Researcher: The target is an acyl-CoA thioesterase from Fastidiosibacteraceae, with this sequence: MYFQNLNVDDAHIDFQGIVDGLYYPFYMEKVRHDYLKDAFGLDIVEQANKGNLFVLASYEIKFKHSLKKGDALKVTCQLKEIKGVKFIVYQEILVDGKVCAQAEFIVTCVPKSGGRPFIPEEIKQKSAQIADS

The starting design is a 92-residue minibinder: DLPESKGVEMEDENGLRAELEFGKDKNGRTRYKFTAEAENKKARKTARILDRALKAFAKGDPVLDELAAELKKNSPSIYRQFRHFVDVAEAN

Predicted starting complex, target first:
Amino acid sequence: MYFQNLNVDDAHIDFQGIVDGLYYPFYMEKVRHDYLKDAFGLDIVEQANKGNLFVLASYEIKFKHSLKKGDALKVTCQLKEIKGVKFIVYQEILVDGKVCAQAEFIVTCVPKSGGRPFIPEEIKQKSAQIADS
Amino acid sequence: DLPESKGVEMEDENGLRAELEFGKDKNGRTRYKFTAEAENKKARKTARILDRALKAFAKGDPVLDELAAELKKNSPSIYRQFRHFVDVAEAN
């Protein structure tokens, strides 16, 4: 399971000393983009320059515990499954081993030229290898 | 402040849980940290082979081929997780 250790950005703390819920997907996105590069060799900036856009179709976040100023975050990321032309990425945020948030992100790839959505081959190949394991 | 880092957790059905973490130290040098929790003697052996394989990979040591084969014999699940990591790292 892929993960990154991050610190809470003080700019994301509200007057109560907790992270605004709008920033949970921000931390998750940073890790998800690095995950695509590190686990699949897919640099999303490079892919966009080649005419292939990674598009977030939808997501769901379950908030279990607040994140506060000074928290050291462990953000996990794993390919959960492929459904048609979409793939689902599961992520958690943990503080001191406690799960503070859980999320599913539904992603697809779209050609800038206006073609149909698709799953990058790198993701299909990795998913097939995981399933055979 | 804790340094920012990234890594992977690996586990098998035989009682091994291992973590490999990469980051920069305070001097900007690349470092890694390997830790393992093993429930039994078999899992502890797998952890030792995995640690040696990771070190061989980092050094470009050709003994990696032998260590990878031994890892596959001891834990096919850990081998697949390790192999995926190595394959992606070599492609980049």

Modeller: None of these binders has been made or tested, so every structure and outcome is a prediction.

Researcher: Does V8T in the binder weaken or strengthen its association with the target?

Modeller: It is predicted to weaken it, so the starting design remains the incumbent, our best so far. V8, in the binder's first strand, rests against target Y2, but with threonine there is no reliable model of the complex. Threonine has almost valine's shape, so the cost may come from putting a hydroxyl where a methyl group fits.

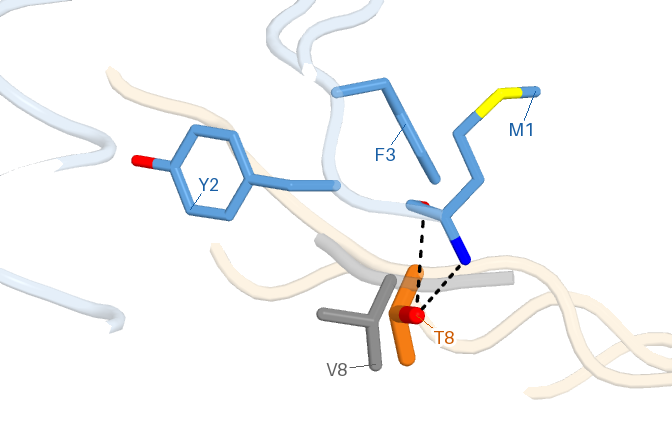
V8T near target M1, Y2 and F3, with the old side chain in gray, the new one in orange and the target's residues in blue. Throughout, dashed lines are the polar contacts of just the one model drawn; a bond that most other predictions lack is treated as absent in the text.

Researcher: With G7W, would the binder hold the target more firmly?

Modeller: No, less firmly, by prediction. Binder G7, also in the first strand, makes a backbone hydrogen bond with target F3, as paired strands do in a sheet. The tryptophan variant has no dependable placement, perhaps because its large ring obstructs that pairing.

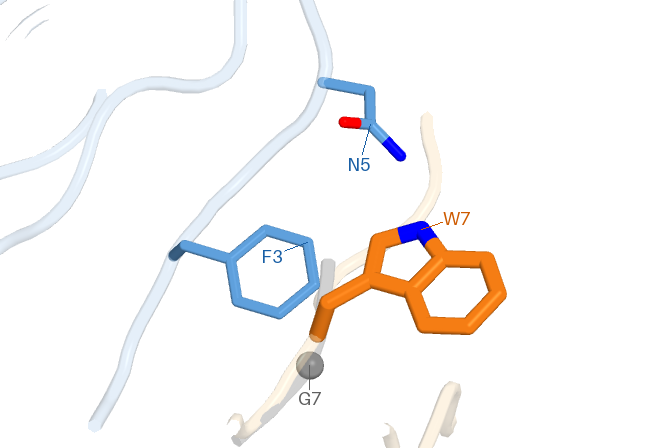
G7W with target F3 and N5.

Researcher: Would L2Q make the binder better?

Modeller: Probably not; predicted binding looks unchanged, and L2 stays. Neither leucine nor glutamine keeps steady contact from this position in the binder's opening loop. Nearby, binder P3 comes to touch target Q4, and binder E4 meets target N5 with a backbone hydrogen bond, yet these additions bring no evident benefit.

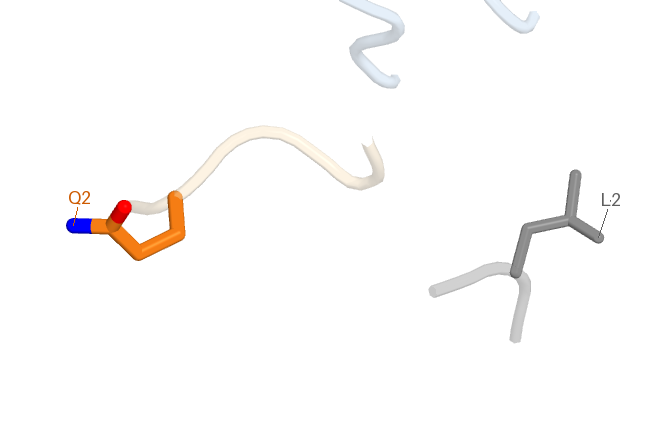
L2Q, with the old binder laid onto the new pose and no target residue near enough to draw.

Researcher: How would you categorise G7A: affinity-enhancing, affinity-reducing or affinity-neutral?

Modeller: Affinity-reducing, as modelled. Where glycine bonds to the backbone of target F3, alanine leaves the binder's position uncertain. It adds only a methyl group, which suggests either very little room or a backbone shape that suits glycine.

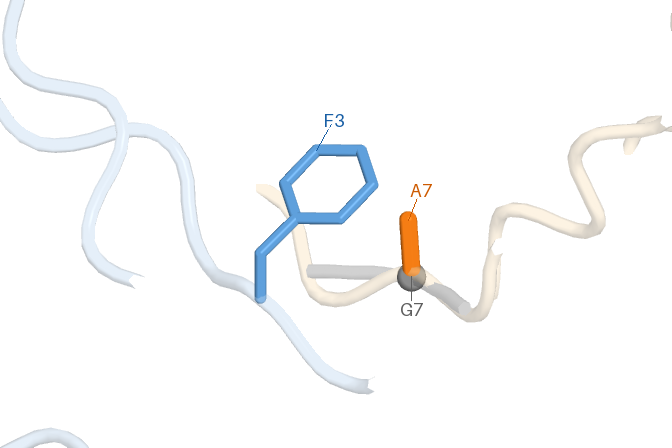
G7A beside target F3.

Researcher: Are K6R and G7R together likely to hurt the interaction?

Modeller: Yes, they are expected to hurt it. Binder K6 lies against target Q4 and D38, forming a salt bridge with the latter, while G7 pairs with target F3. No trustworthy arrangement emerges with the two arginines. K6R preserves the positive charge, so losing glycine is the likelier cause, though this trial cannot separate them.

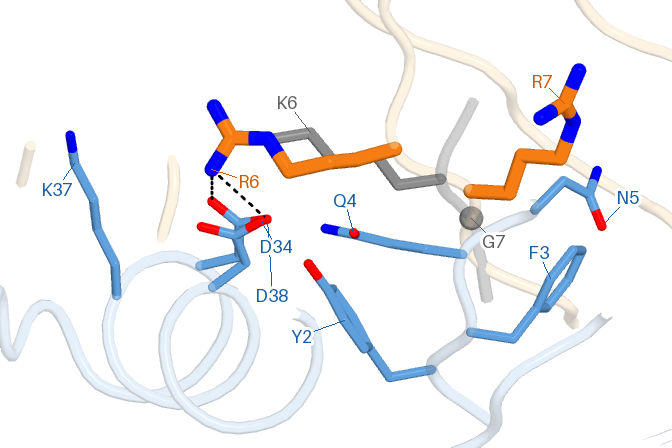
K6R and G7R among target residues including F3, Q4, D34 and D38.

Researcher: Does G7V strengthen or weaken the association?

Modeller: It weakens the predicted association. The complex becomes too uncertain to confirm the backbone bond to target F3. Valine usually suits strands, but here that preference seems to count for less than having no side chain.

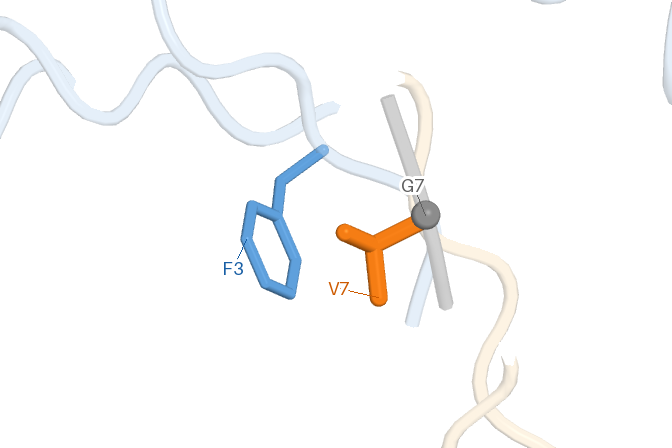
G7V next to target F3.

Researcher: Would G7H give the binder a firmer hold?

Modeller: No, the computed hold is looser. Histidine can form hydrogen bonds and stack with aromatic rings, yet no convincing binding mode replaces glycine's pairing with target F3.

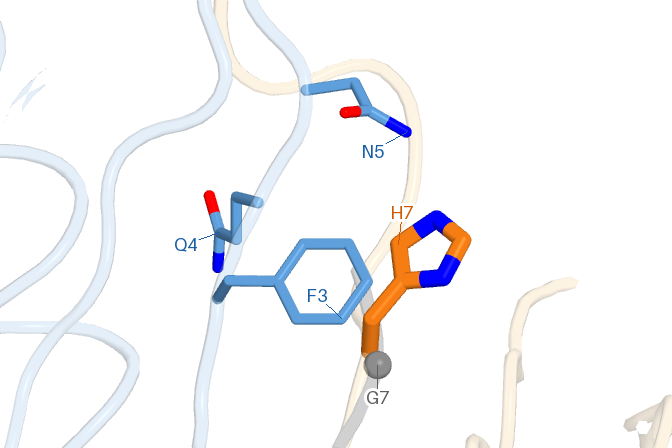
G7H with target F3, Q4 and N5.

Researcher: Would G7Y improve the binder?

Modeller: Probably not; the prediction looks worse. Tyrosine could in principle stack with target F3, but the variant finds no clear seat on the target. Glycine's contact is through the backbone, so an aromatic partner need not imply room for another ring.

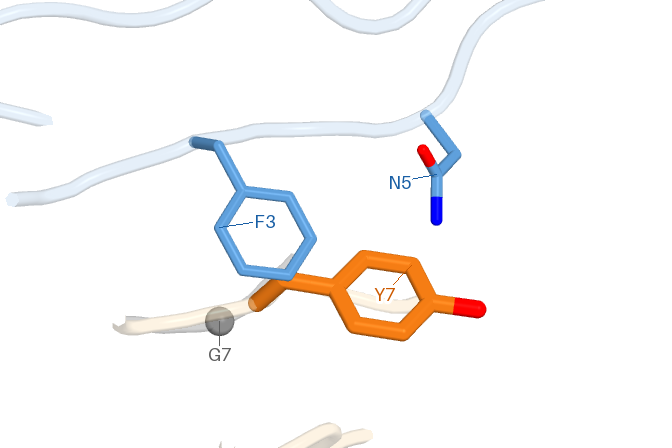
G7Y laid onto the earlier design's pose, with target F3 and N5.

Researcher: Is G7L with R80N affinity-enhancing, affinity-reducing or neutral?

Modeller: Affinity-reducing, by prediction. In the incumbent, G7 bonds to target F3, and R80, in the binder's third helix, touches target S133. The variant's contacts cannot be assigned reliably. Replacing glycine could account for the result, leaving the effect of the shorter, uncharged N80 unknown.

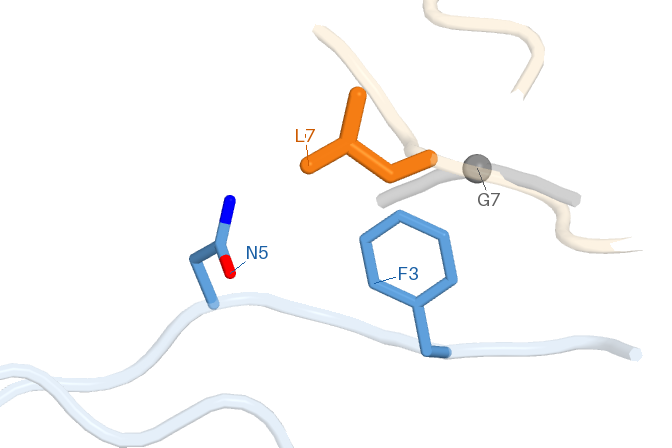
G7L near target F3 and N5.

Researcher: Could you tell me whether G7D is likely to hurt the interaction?

Modeller: Yes, it is predicted to. The pairing with target F3 again gives way to an uncertain complex. Burying a charge may add a penalty, but neutral replacements also fare worse, so a need for glycine is the simpler inference.

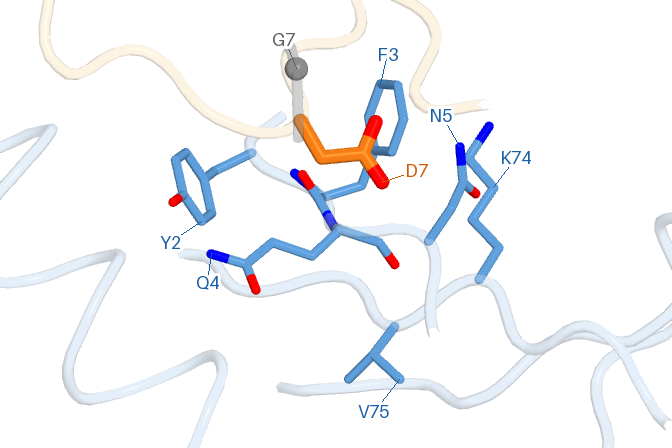
G7D laid onto the earlier design's pose, with target residues including F3, N5 and K74.

Researcher: Does L20I weaken or strengthen the association?

Modeller: It strengthens it in the prediction, and this variant becomes the incumbent. Position 20, in the binder's second strand, only grazes target F3 with either side chain. Elsewhere, binder A91 gains contact with target D38. Isoleucine branches close to the backbone and favors strands, so it may steady the binder's sheet, but its direct contacts do not explain the gain.

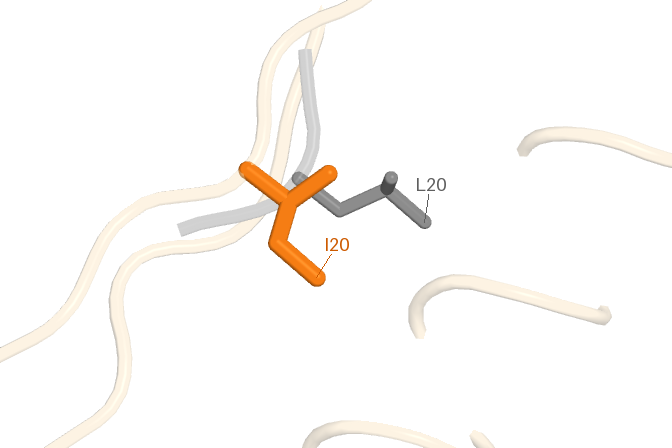
L20I, with no target residue close enough to show.

Researcher: With Q81L and V88R, would the binder hold on more firmly?

Modeller: No, far less firmly, as modelled. Both sit in the binder's third helix, where Q81 brushes target M1 and V88 nestles against target Y2 and D38. The variant cannot be placed with any assurance. Arginine might seem a match for that aspartate, but it may be too large for valine's niche. Neither substitution is isolated, however.

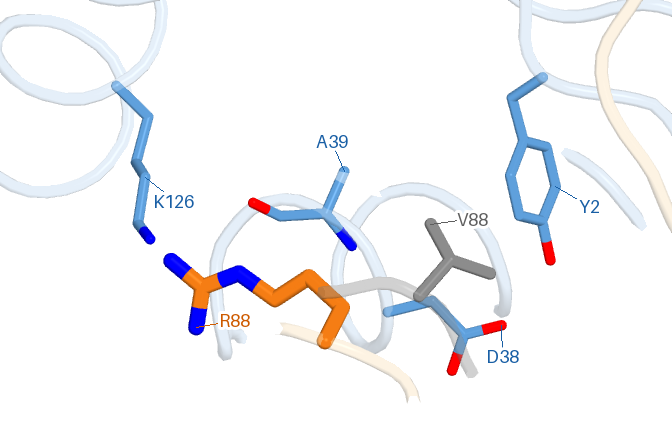
V88R laid onto the earlier design's pose, with target Y2, D38, A39 and K126.

Researcher: Would H84L make the binder better?

Modeller: Probably, yes; predicted binding improves, and it joins L20I in the incumbent. H84, in the binder's third helix, leans on target I130, whereas leucine meets target A39. Both target residues are nonpolar, so a hydrophobic side chain plausibly suits this patch better than a polar ring.

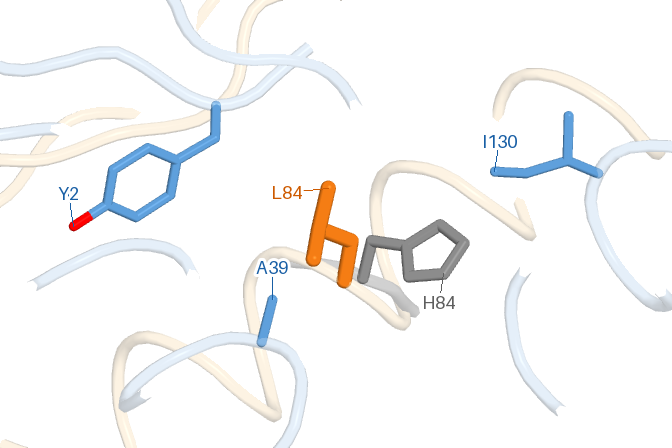
H84L with target Y2, A39 and I130.

Researcher: Does D87A count as affinity-enhancing, affinity-reducing or neutral?

Modeller: Neutral, as computed, so D87 stays. This aspartate in the binder's third helix forms a salt bridge with target K126. Alanine gives that up and merely skims target D38. The bridge seems to contribute little, perhaps because water solvates both charges about as well.

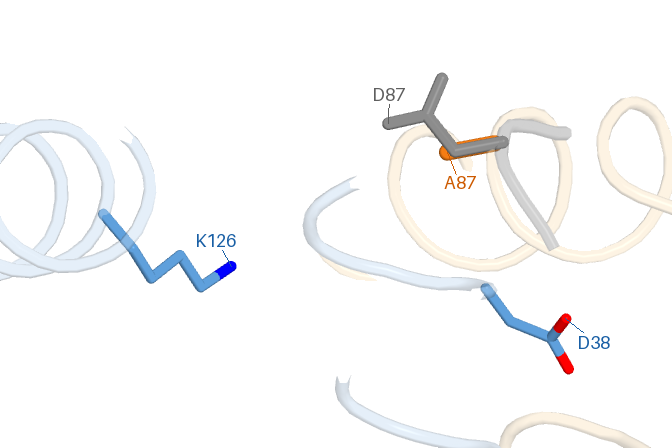
D87A with target D38 and K126.

Researcher: Is K6V likely to hurt the interaction?

Modeller: Yes, the modelled interaction suffers. Binder K6 touches target Q4 and forms a salt bridge with target D38. Valine keeps the former contact and adds target Y2, but loses the bridge. The binder's D1, P3 and E4 also gain contacts with target K30, Q4 and N5 respectively, without making up the difference. This charge pair seems to matter more than the one at binder position 87.

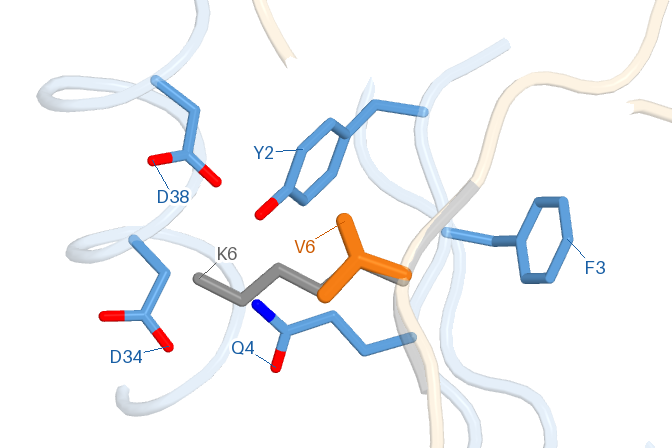
K6V among target Y2, F3, Q4, D34 and D38.

Researcher: Do K6R and V8Y together strengthen or weaken the association?

Modeller: They are predicted to weaken it. Binder R6 keeps lysine's partners and adds a salt bridge to target D34. Binder Y8 lies against target M1 and Y2, where valine only brushes M1 and F3. Elsewhere, binder E21 stops resting on target F3, and binder L84 moves from target A39 to I130, while binder Q81 and V88 pick up target S133 and A39. The larger side chains may shift the binder into a poorer fit, but neither can be blamed alone.

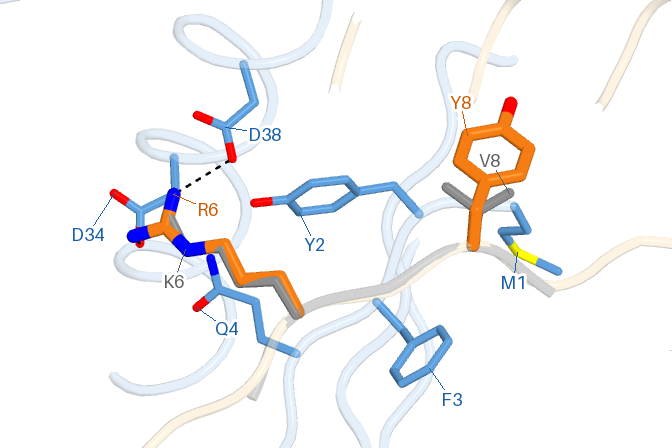
K6R and V8Y with target M1, Y2, F3, Q4, D34 and D38.

Researcher: On the incumbent carrying L20I and H84L, would G7W give a firmer hold?

Modeller: No, the expected hold is much weaker. Binder G7 still bonds to the backbone of target F3, and tryptophan again leaves the docking unresolved. The gains elsewhere apparently do nothing to relax this position's constraint.

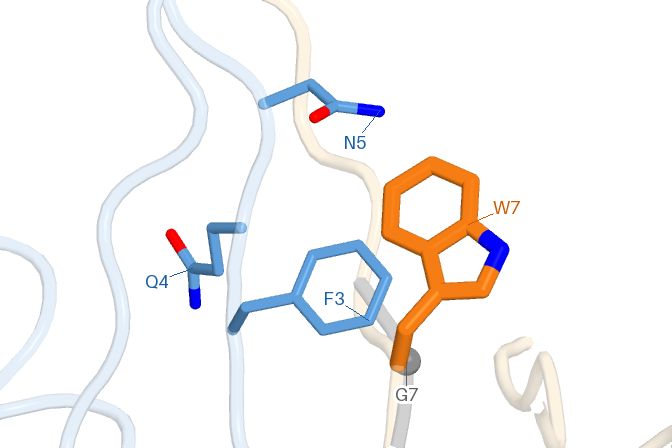
G7W beside target F3, Q4 and N5.

Researcher: Would E4N with K73R improve the binder?

Modeller: Probably, yes; the prediction is better, and both enter the incumbent. In the binder's opening loop, E4 lightly touches target N5, L6 and N7, while asparagine brushes just N5 and L6. Position 73, in the binder's second helix, has no lasting target contact with either residue. Binder L84 also loses its contact with target A39, so that contact seems dispensable. These changes do not explain the gain, and the credit belongs to the pair.

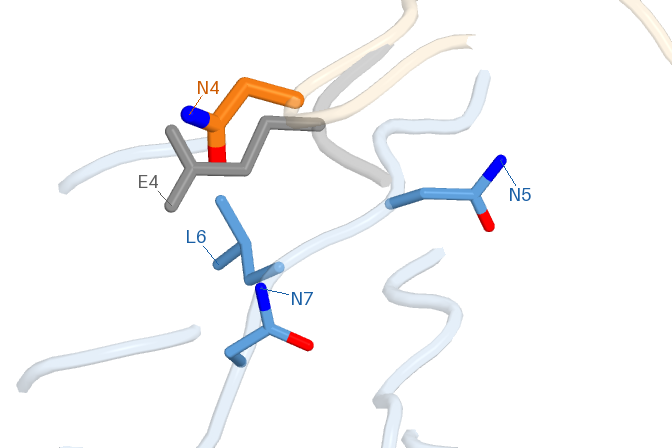
E4N near target N5, L6 and N7.

Researcher: How would you categorise G7E with E21L for affinity?

Modeller: Strongly affinity-reducing, by prediction, so the incumbent stands. Binder G7 pairs with target F3, while E21, in the binder's second strand, rests on that same residue and hydrogen-bonds to target N5. The variant yields no credible complex. Leucine's side chain cannot form a hydrogen bond, but its effect is inseparable here from the loss of glycine.

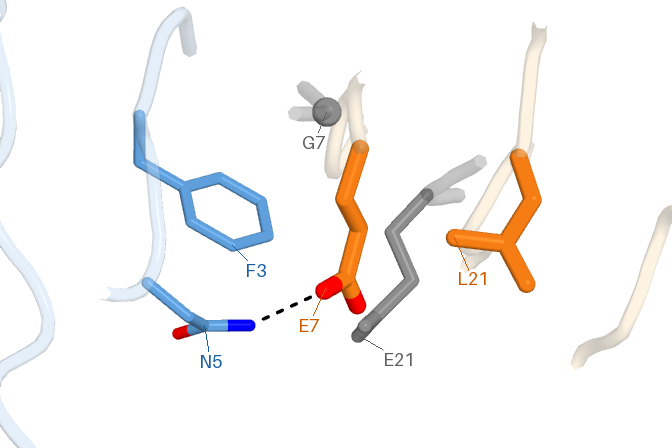
G7E and E21L with target F3 and N5.

Researcher: Which design is best overall?

Modeller: The one carrying E4N, L20I, K73R and H84L. It is predicted to bind far better than the starting design, and its interface is modelled with confidence.

Its sequence is: DLPNSKGVEMEDENGLRAEIEFGKDKNGRTRYKFTAEAENKKARKTARILDRALKAFAKGDPVLDELAAELKRNSPSIYRQFRLFVDVAEAN

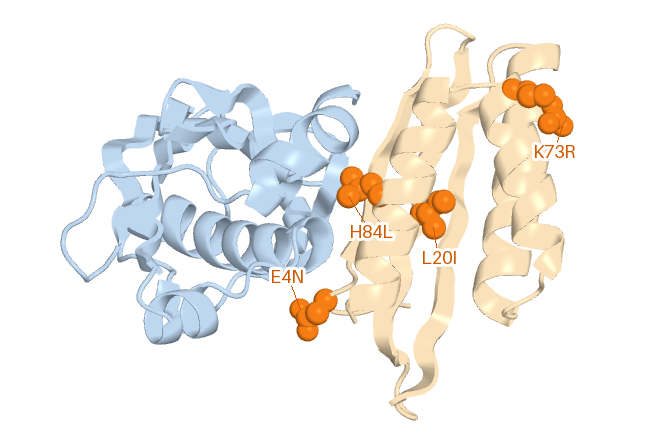
The whole final complex, with the target in pale blue, the binder in pale orange and the side chains that differ from the start as orange spheres.

Researcher: What does this target want from a binder?

Modeller: The predictions favor a strand paired with the target's N-terminal strand, with binder S5, G7 and E9 making backbone hydrogen bonds to target N5, F3 and M1. Position 7 needs glycine, since every variant that replaces it fares worse, even with alanine.

Charged side chains flank that pairing. Lysine at binder position 6 bridges to target D38 and is favored over valine. Binder E9 and E19 bridge to target K74, binder E21 hydrogen-bonds to target N5, and all these glutamates lie against target F3, although no trial isolates their value.

The binder's third helix and tail complete the interface. Its Q81 bonds to the backbone of target M1, its V88 fits against target Y2 and D38, and its A91 and N92 also meet that aspartate. The predictions prefer leucine to histidine at binder position 84, isoleucine to leucine at 20, and valine to threonine at 8.

They argue against any side chain at position 7, and against the pairs K6R with V8Y and Q81L with V88R. They favor preserving the close fit between the strands over simply adding contacts around it.